The target was small ribosomal subunit protein uS10 from Archaea, or possibly one domain of it. The site took in a helix, the loop that follows it and the strand at the end of the chain, with methionine and isoleucine side chains lying among charged ones.

Target sequence: MKRARIKLTSTDTVKLDSVCVEIKEIAKKIGVKMVGPIPLPTKRLVVPVRRTPCGDGSNTWDKYEMRVHKRLIEIDARERVMRSIMRIRVPNEVYIEMEIR

The starting design, a helical minibinder of 94 residues: SELEDVLELIRILERILVERMRKYGFSEARIERARERVERQIEAIRERGLSERWRRRLMRALVQGSMPAGSTAEFRERVERFEEAMEELERLLQ

In silico complex, binder last:
Amino acid sequence: MKRARIKLTSTDTVKLDSVCVEIKEIAKKIGVKMVGPIPLPTKRLVVPVRRTPCGDGSNTWDKYEMRVHKRLIEIDARERVMRSIMRIRVPNEVYIEMEIR
Amino acid sequence: SELEDVLELIRILERILVERMRKYGFSEARIERARERVERQIEAIRERGLSERWRRRLMRALVQGSMPAGSTAEFRERVERFEEAMEELERLLQ
């Protein structure tokens, strides 16, 4: 039995978790086994930016921090399951990747 | 085998893309070209044993291209991104 590994990535945890819930409901409705959603390590992107462009020797810095949250789901890769998942309206902030395991 | 399972999933995603392109009113010529491009990648994977990274790139393109959109314009953009991804994969095969 083949399983699909679905990785969900987003900077918005609310939207990320809502997609995970929709996948869970699909698995429940069809009656297939689902593993996860397992939270994967959050990636933090920090970009220091000088606050002033004048360059007079001031060491004032602004920081932008972006957190990239990830969830891992494993589910049966049956066509019915994949078709149901592919009907989910996924917000632009959520990124889906799939592979076979 | 694991390879055959991967190719089966790719074919499922291909069918979904084709059906959705048809639903959104794409020409049959453009739909057939999309299908042929995917089938060429499947053949290349089978014949040349292309890496797991390659297979993931193909699957990523199919998933992102076939996701439902809130408008025809949004879906058209997704298909354009899919076509761009396919062009890059085809260039790398040469």

All structures and effects on binding described here came from prediction, and none was measured in an experiment.

At the start, the binder's first helix lay against target Glu79, Met82, Arg83 and Met86 and reached Lys2 and Ile100. Its third helix met the target strand around Ile96 to Glu99, while the following loop and fourth helix lay near target Met86 to Val90. Every swap was made in the binder, and each mutant was built on the best design so far and compared with it.

The first mutant, p.Ile16Phe with p.Met59Val and p.Val63Phe, came out far behind in the prediction. Binder Ile16 and Val63 had both rested against target Met86, and binder Met59 had covered target Met98 and Glu99. The mutant could not be placed reliably on the target. The rings may have crowded the surface around Met86, though the shorter valine could also have contributed.

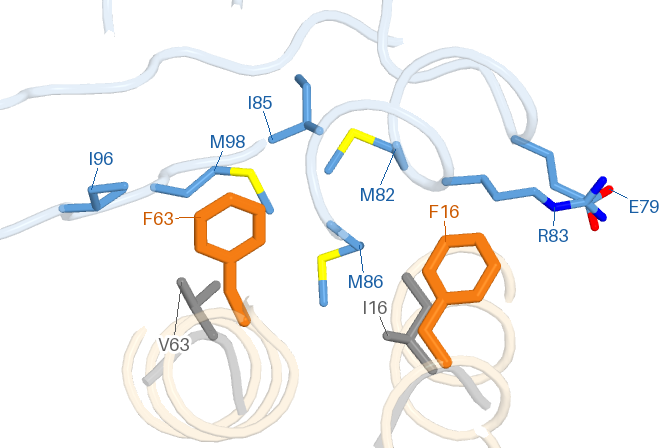
The swaps p.Val63Phe and p.Ile16Phe, with old side chains in gray, new ones in orange and target residues, including Arg83, Met86 and Met98, in blue. Dashes in these pictures mark polar contacts in a single prediction; the text counts only contacts that most of the models share.

Combining p.Asp5Glu, p.Ile12Glu, p.Gln64Leu and p.Pro68Asp also left the design far behind, with no dependable bound arrangement. Binder Ile12 had touched target Glu79, so a glutamate there might have been repelled. Leucine at binder position 64, moreover, had no amide with which to copy glutamine's hydrogen bond to the backbone of target Ile96.

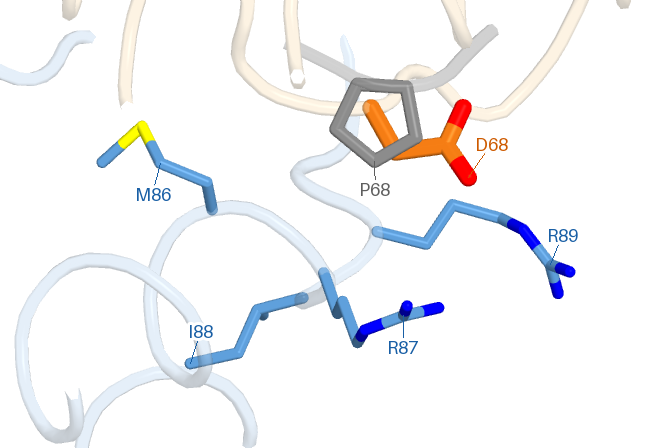
The swap p.Pro68Asp beside target Met86, Arg87, Ile88 and Arg89.

The prediction put the pair p.Leu9Ala and p.Ala69Leu far behind. Binder Leu9 had nestled against target Met82 and Ile100, whereas Ala69, in the binder loop, had only grazed target Arg89. Loss of the leucine's nonpolar packing was a plausible cause, but the mutant's placement was uncertain and neither swap was tested alone.

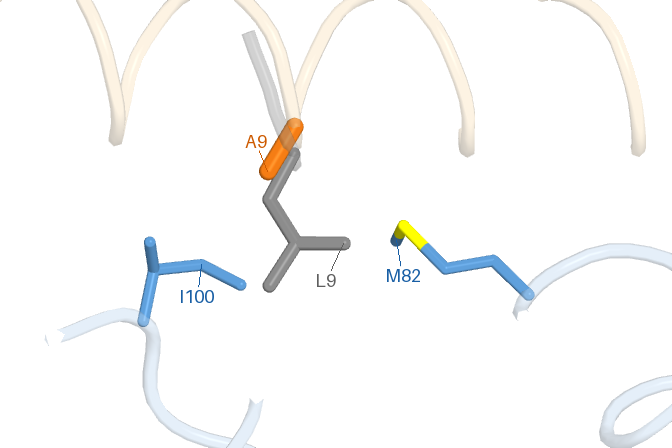
The swap p.Leu9Ala with target Met82 and Ile100.

A mutant of the first helix, p.Asp5Glu, p.Leu13Phe, p.Arg15Lys and p.Arg20Ile, fell far behind and yielded no trustworthy complex. Binder Leu13 had leaned on target Met86, and binder Arg20 had hydrogen bonded to that residue's backbone. Enlarging one side chain while removing the other's donor group may have spoiled the fit there.

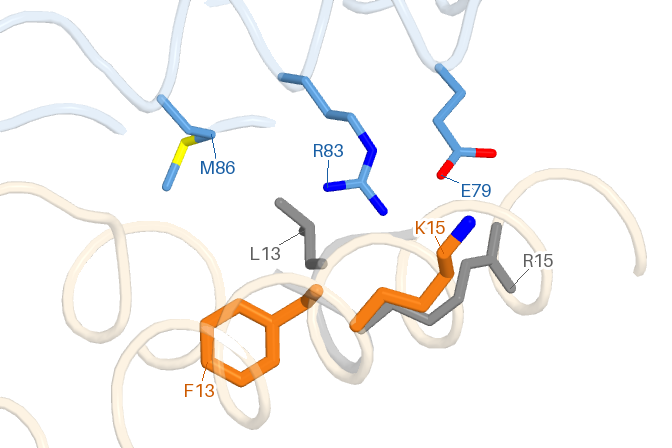
The swaps p.Leu13Phe and p.Arg15Lys, laid onto the earlier design's pose, near target Glu79, Arg83 and Met86.

With p.Glu2Val, p.Leu9Val, p.Ile12Lys and p.Glu52Pro, the design came out far behind. Binder Glu52 had sat near the like charge of target Glu99, but any relief from removing it did not rescue the mutant, which found no definite position. A shorter side chain at 9, a charge at 12 or a proline in the third helix could each have done harm.

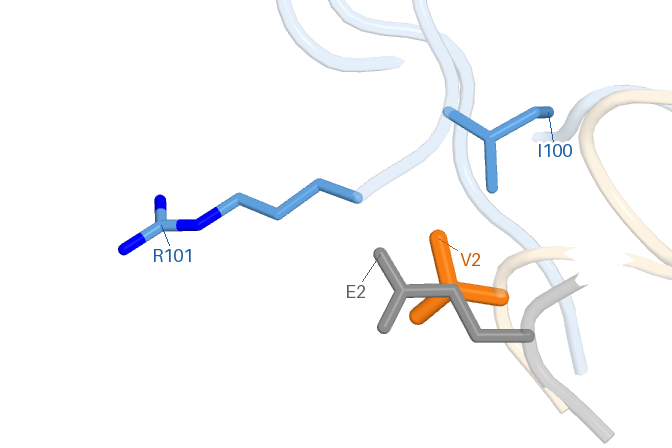
The swap p.Glu2Val, superimposed on the earlier design's pose, near target Ile100 and Arg101.

The pair p.Trp54His and p.Pro68Glu came out ahead in the prediction and was carried forward. In the binder loop, Pro68 had lain against target Met86, Arg87 and Ile88. Glu68 kept the contact with Arg87 and made a backbone-to-backbone hydrogen bond with Met86. Proline lacks an amide hydrogen, so replacing it may have supplied a missing donor. Binder position 54 had no lasting target contact before or after, although an indirect effect remained possible.

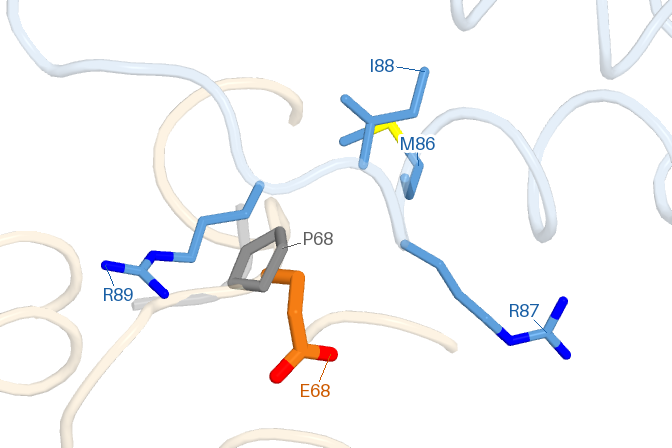
The swap p.Pro68Glu alongside target Met86 to Arg89.

Next, p.Glu2Gln, p.Ile12Lys, p.Arg60Glu and p.Glu74Leu landed far behind the new best design so far. Binder Arg60 had formed a salt bridge with target Glu97 and a hydrogen bond with target Tyr95. Reversing its charge probably turned attraction into repulsion, though no reliable complex emerged to separate this from the other swaps.

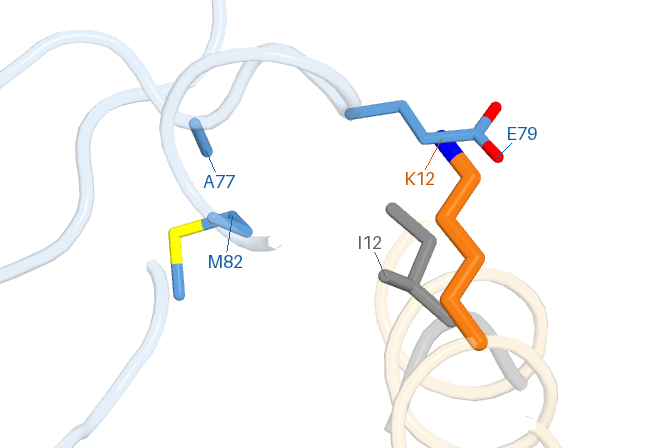
The swap p.Ile12Lys near target Ala77, Glu79 and Met82.

The mutant carrying p.Glu19Gln, p.Arg20Met, p.Arg60Leu and p.Glu68Tyr finished far behind. Binder Gln19 made a hydrogen bond to target Arg83 in place of a salt bridge, binder Met20 lost the link to the Met86 backbone, and binder Leu60 still touched target Tyr95 but gave up arginine's polar contacts. In the binder loop, Tyr68 kept the backbone bond and also reached target Arg89. The weakened polar network therefore seemed the likelier cause.

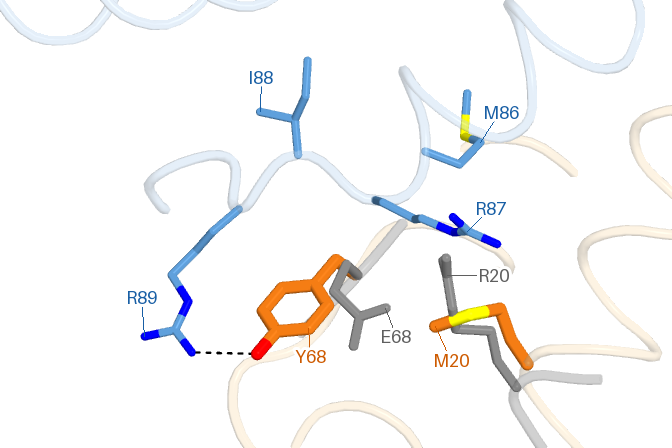
The swaps p.Glu68Tyr and p.Arg20Met with target Met86 to Arg89.

Together, p.Ser66Ala, p.Met67Gln and p.Glu68Ala moved ahead in the prediction and gave the best design so far. Binder Ala68 retained the backbone bond with target Met86 and the contact with Arg87, suggesting that neither needed glutamate's side chain. Binder Gln67 only brushed target Met86, Val90 and Ile96, where methionine had packed, and position 66 stayed marginal. These contacts did not explain the gain.

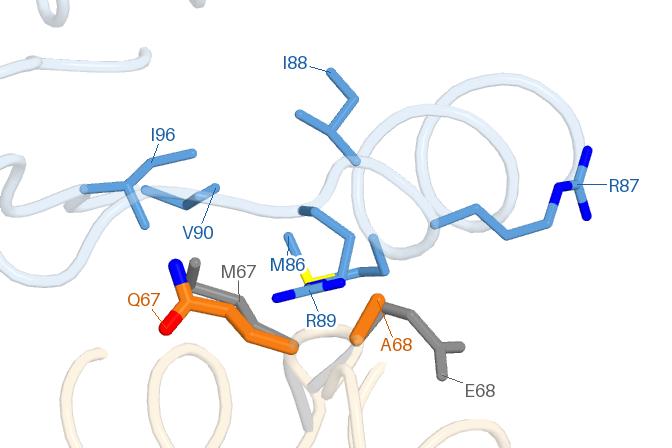
The swaps p.Glu68Ala and p.Met67Gln near target Met86, Arg87, Val90 and Ile96.

The set p.Asp5Thr, p.Glu8Pro, p.Arg15Leu and p.Gln64Arg came out far behind. Salt bridges vanished between binder Glu8 and target Lys2 and between binder Arg15 and target Glu79, and binder positions 60 and 64 both let go of target Tyr95. A new contact from binder Thr5 to target Ile100 apparently could not compensate. Proline may also have distorted the first helix.

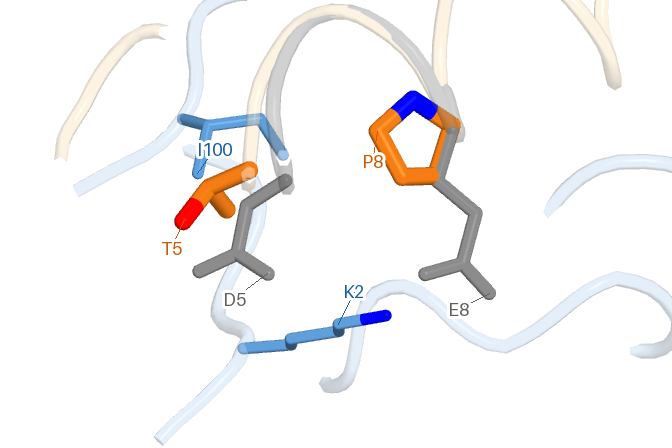
The swaps p.Asp5Thr and p.Glu8Pro with target Lys2 and Ile100.

The prediction placed p.Gln64Arg, p.Ala66Ser, p.Gln67Ser and p.Ala68Glu far behind. The backbone bond at binder position 68 survived, but binder Ser67 no longer reached target Val90 or Ile96, and binder Arg60 lost its hydrogen bond to target Tyr95. Since Ser66 and Glu68 had both belonged to an earlier best design, the swaps at 64 and 67 were the stronger suspects.

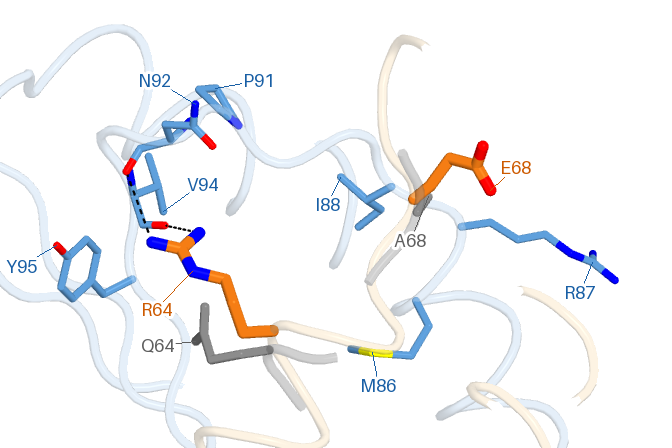
The swaps p.Ala68Glu and p.Gln64Arg near target Met86, Arg87 and Tyr95.

Introducing p.Leu9Ile, p.Ile16Phe, p.Val63Gly and p.Gln64Leu sent the design far behind, without a credible binding mode. Binder Val63 had sat against target Ile96 and Met98. Glycine offers no side chain for such packing and tends to destabilize helices, while the reshaped binder residues 9 and 16 may have fitted the target methionines less well.

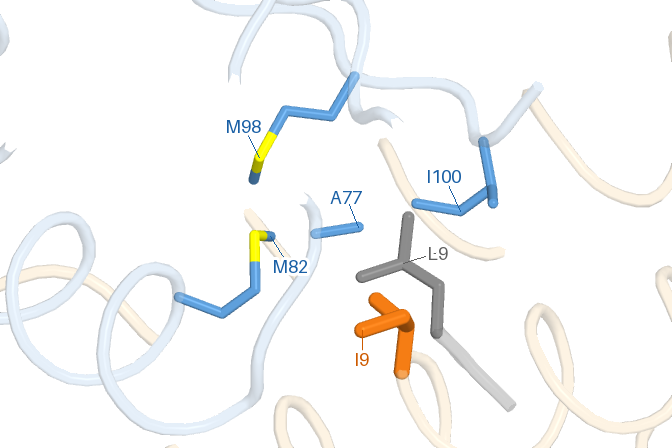
The swap p.Leu9Ile among target Ala77, Met82, Met98 and Ile100.

A mutant with p.Val6Phe, p.Ile12Phe, p.Phe26Leu and p.Glu84Arg came out ahead, and all its swaps were kept. Where binder Ile12 had touched target Glu79 and Met82, Phe12 spread over Met82, Arg83 and Met86. Aromatic rings pack well against methionine and arginine, making this a likely, though unisolated, source of the gain. The other new side chains made no persistent target contact, so binder position 6 lost its hold on target Ile100. Nearby, binder Leu9 traded target Met82 for Met98, and binder Asp5 gained a salt bridge with target Lys2.

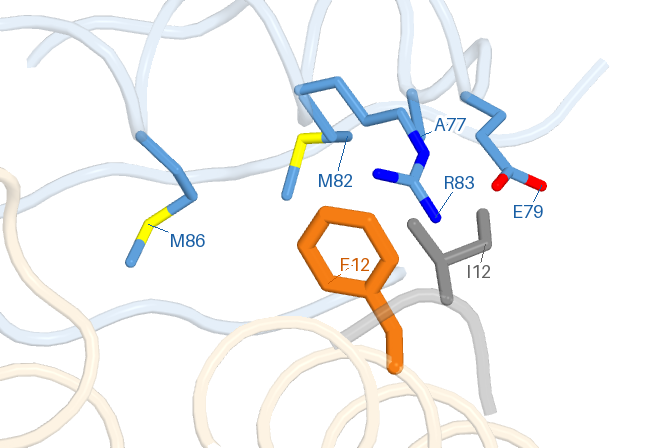
The swap p.Ile12Phe with target Glu79, Met82, Arg83 and Met86.

On that background, p.Phe12Glu, p.Ala69Ser and p.Gly70Glu dropped far behind, and the complex became uncertain. The binder loop residues had only skimmed target Arg89. The more probable culprit was the replacement of the ring by a carboxylate, close to the target's methionines and its acidic Glu79.

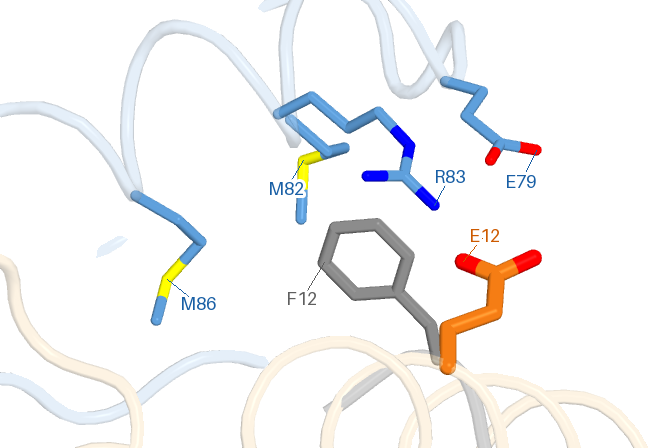
The swap p.Phe12Glu, laid onto the earlier design's pose, near target Glu79, Met82, Arg83 and Met86.

The swaps p.Phe12Tyr, p.Ala66Ile and p.Ala68Trp left their mutant far behind in the prediction. Each enlarged a binder residue that had lain next to target Met86. Crowding, or the cost of burying tyrosine's hydroxyl, might account for the result, but no convincing placement was available to tell them apart.

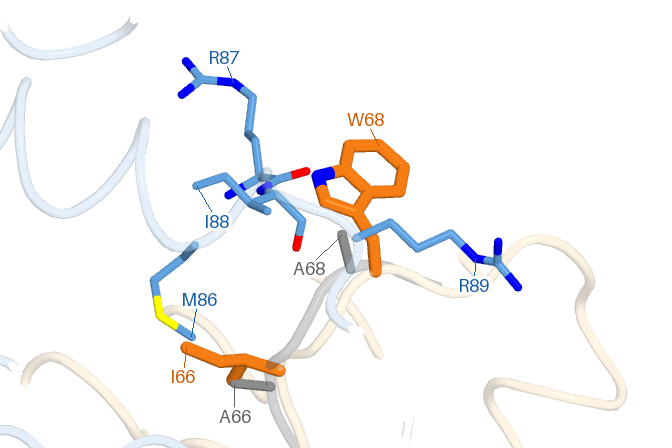
The swaps p.Ala68Trp and p.Ala66Ile, superimposed on the earlier design's pose, beside target Met86 to Arg89.

The pair p.Asp5Tyr and p.Arg81Ser came out about level and was not adopted. Binder Tyr5 exchanged aspartate's salt bridge with target Lys2 for packing against it, kept target Ile100 and reached Arg101. Binder Ser81 lost only a glancing contact with target Asn92. The added packing may have roughly repaid the lost charge pair.

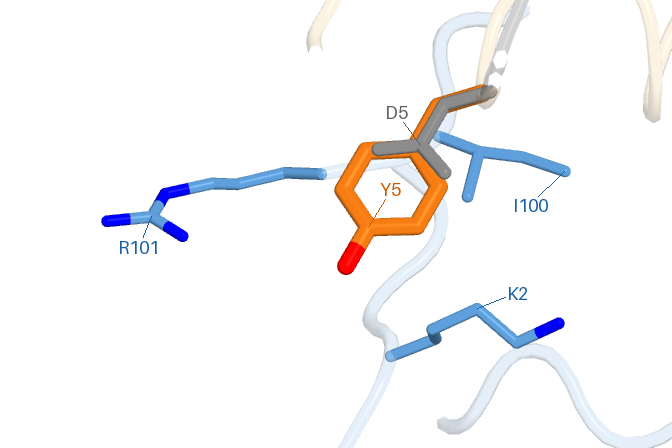
The swap p.Asp5Tyr with target Lys2, Ile100 and Arg101.

With p.Asp5Val, p.Ala66Leu, p.Gly70Trp and p.Arg81Ser, the design fell far behind and had no well-defined place on the target. Valine could neither pair with target Lys2 as aspartate had nor offer tyrosine's broad surface. Added bulk at binder positions 66 and 70, which had lightly touched target Met86 and Arg89 respectively, may also have displaced the loop.

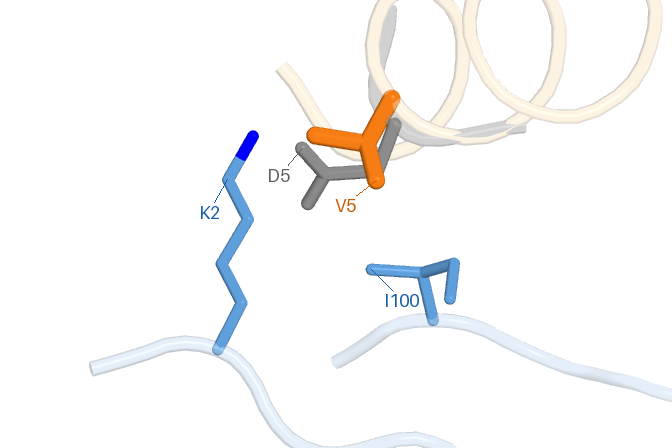
The swap p.Asp5Val, laid onto the earlier design's pose, near target Lys2 and Ile100.

The mutant p.Gly70Ser, p.Glu74Asp and p.Arg78Pro came out far behind, its bound geometry unresolved. Binder Glu74 had formed a salt bridge with target Arg89, which the shorter aspartate might not reach. Binder Arg78 had scarcely met target Val90 and Asn92, but proline there could have broken the fourth helix.

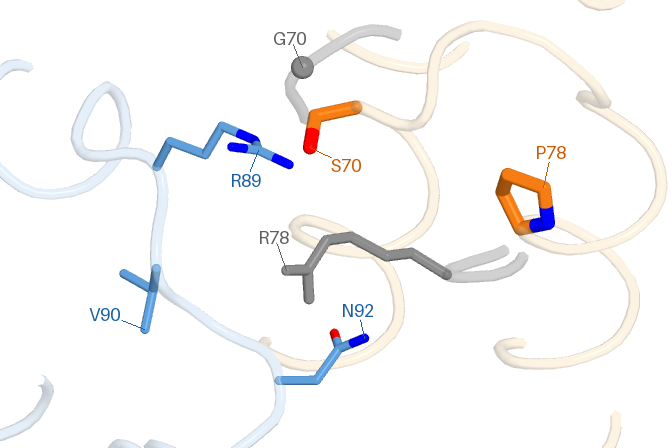
The swaps p.Gly70Ser and p.Arg78Pro, superimposed on the earlier design's pose, near target Arg89, Val90 and Asn92.

The best design overall carried p.Val6Phe, p.Ile12Phe, p.Phe26Leu, p.Trp54His, p.Ser66Ala, p.Met67Gln, p.Pro68Ala and p.Glu84Arg. It came out far ahead of the starting design in the prediction, with a confidently modelled interface.

Its sequence: SELEDFLELIRFLERILVERMRKYGLSEARIERARERVERQIEAIRERGLSERHRRRLMRALVQGAQAAGSTAEFRERVERFERAMEELERLLQ

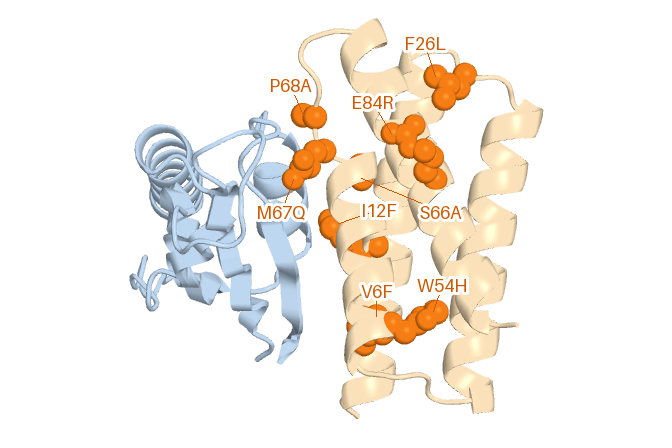
The whole final complex, with the target in pale blue, the binder in pale orange and side chains that differ from the start as orange spheres.

Against this target, the predictions favored a closely fitted nonpolar center: binder Phe12 across target Met82, Arg83 and Met86, Leu9 against Met98 and Ile100, Leu13 on Met86, Ile16 on Arg83 and Val63 on Ile96. In the binder loop they favored a small residue at 68, such as alanine, able to hydrogen bond through its backbone to target Met86, whose backbone also engaged binder Arg20. Around this center they favored complementary charges, pairing binder Asp5 and Glu8 with target Lys2, Arg15 with Glu79, Glu19 with Arg83, Arg60 with Glu97 and Glu74 with Arg89, although tyrosine appeared tolerated at 5.

The predictions disfavored mutants with a charge or tyrosine at binder position 12, a replacement for Leu9, rings at 13, 16 or 63, bulky residues at 66, 68 or 70, prolines within helices, or several polar contacts removed together. Because the swaps always came in groups, each of these preferences remained an inference about a position rather than an isolated effect.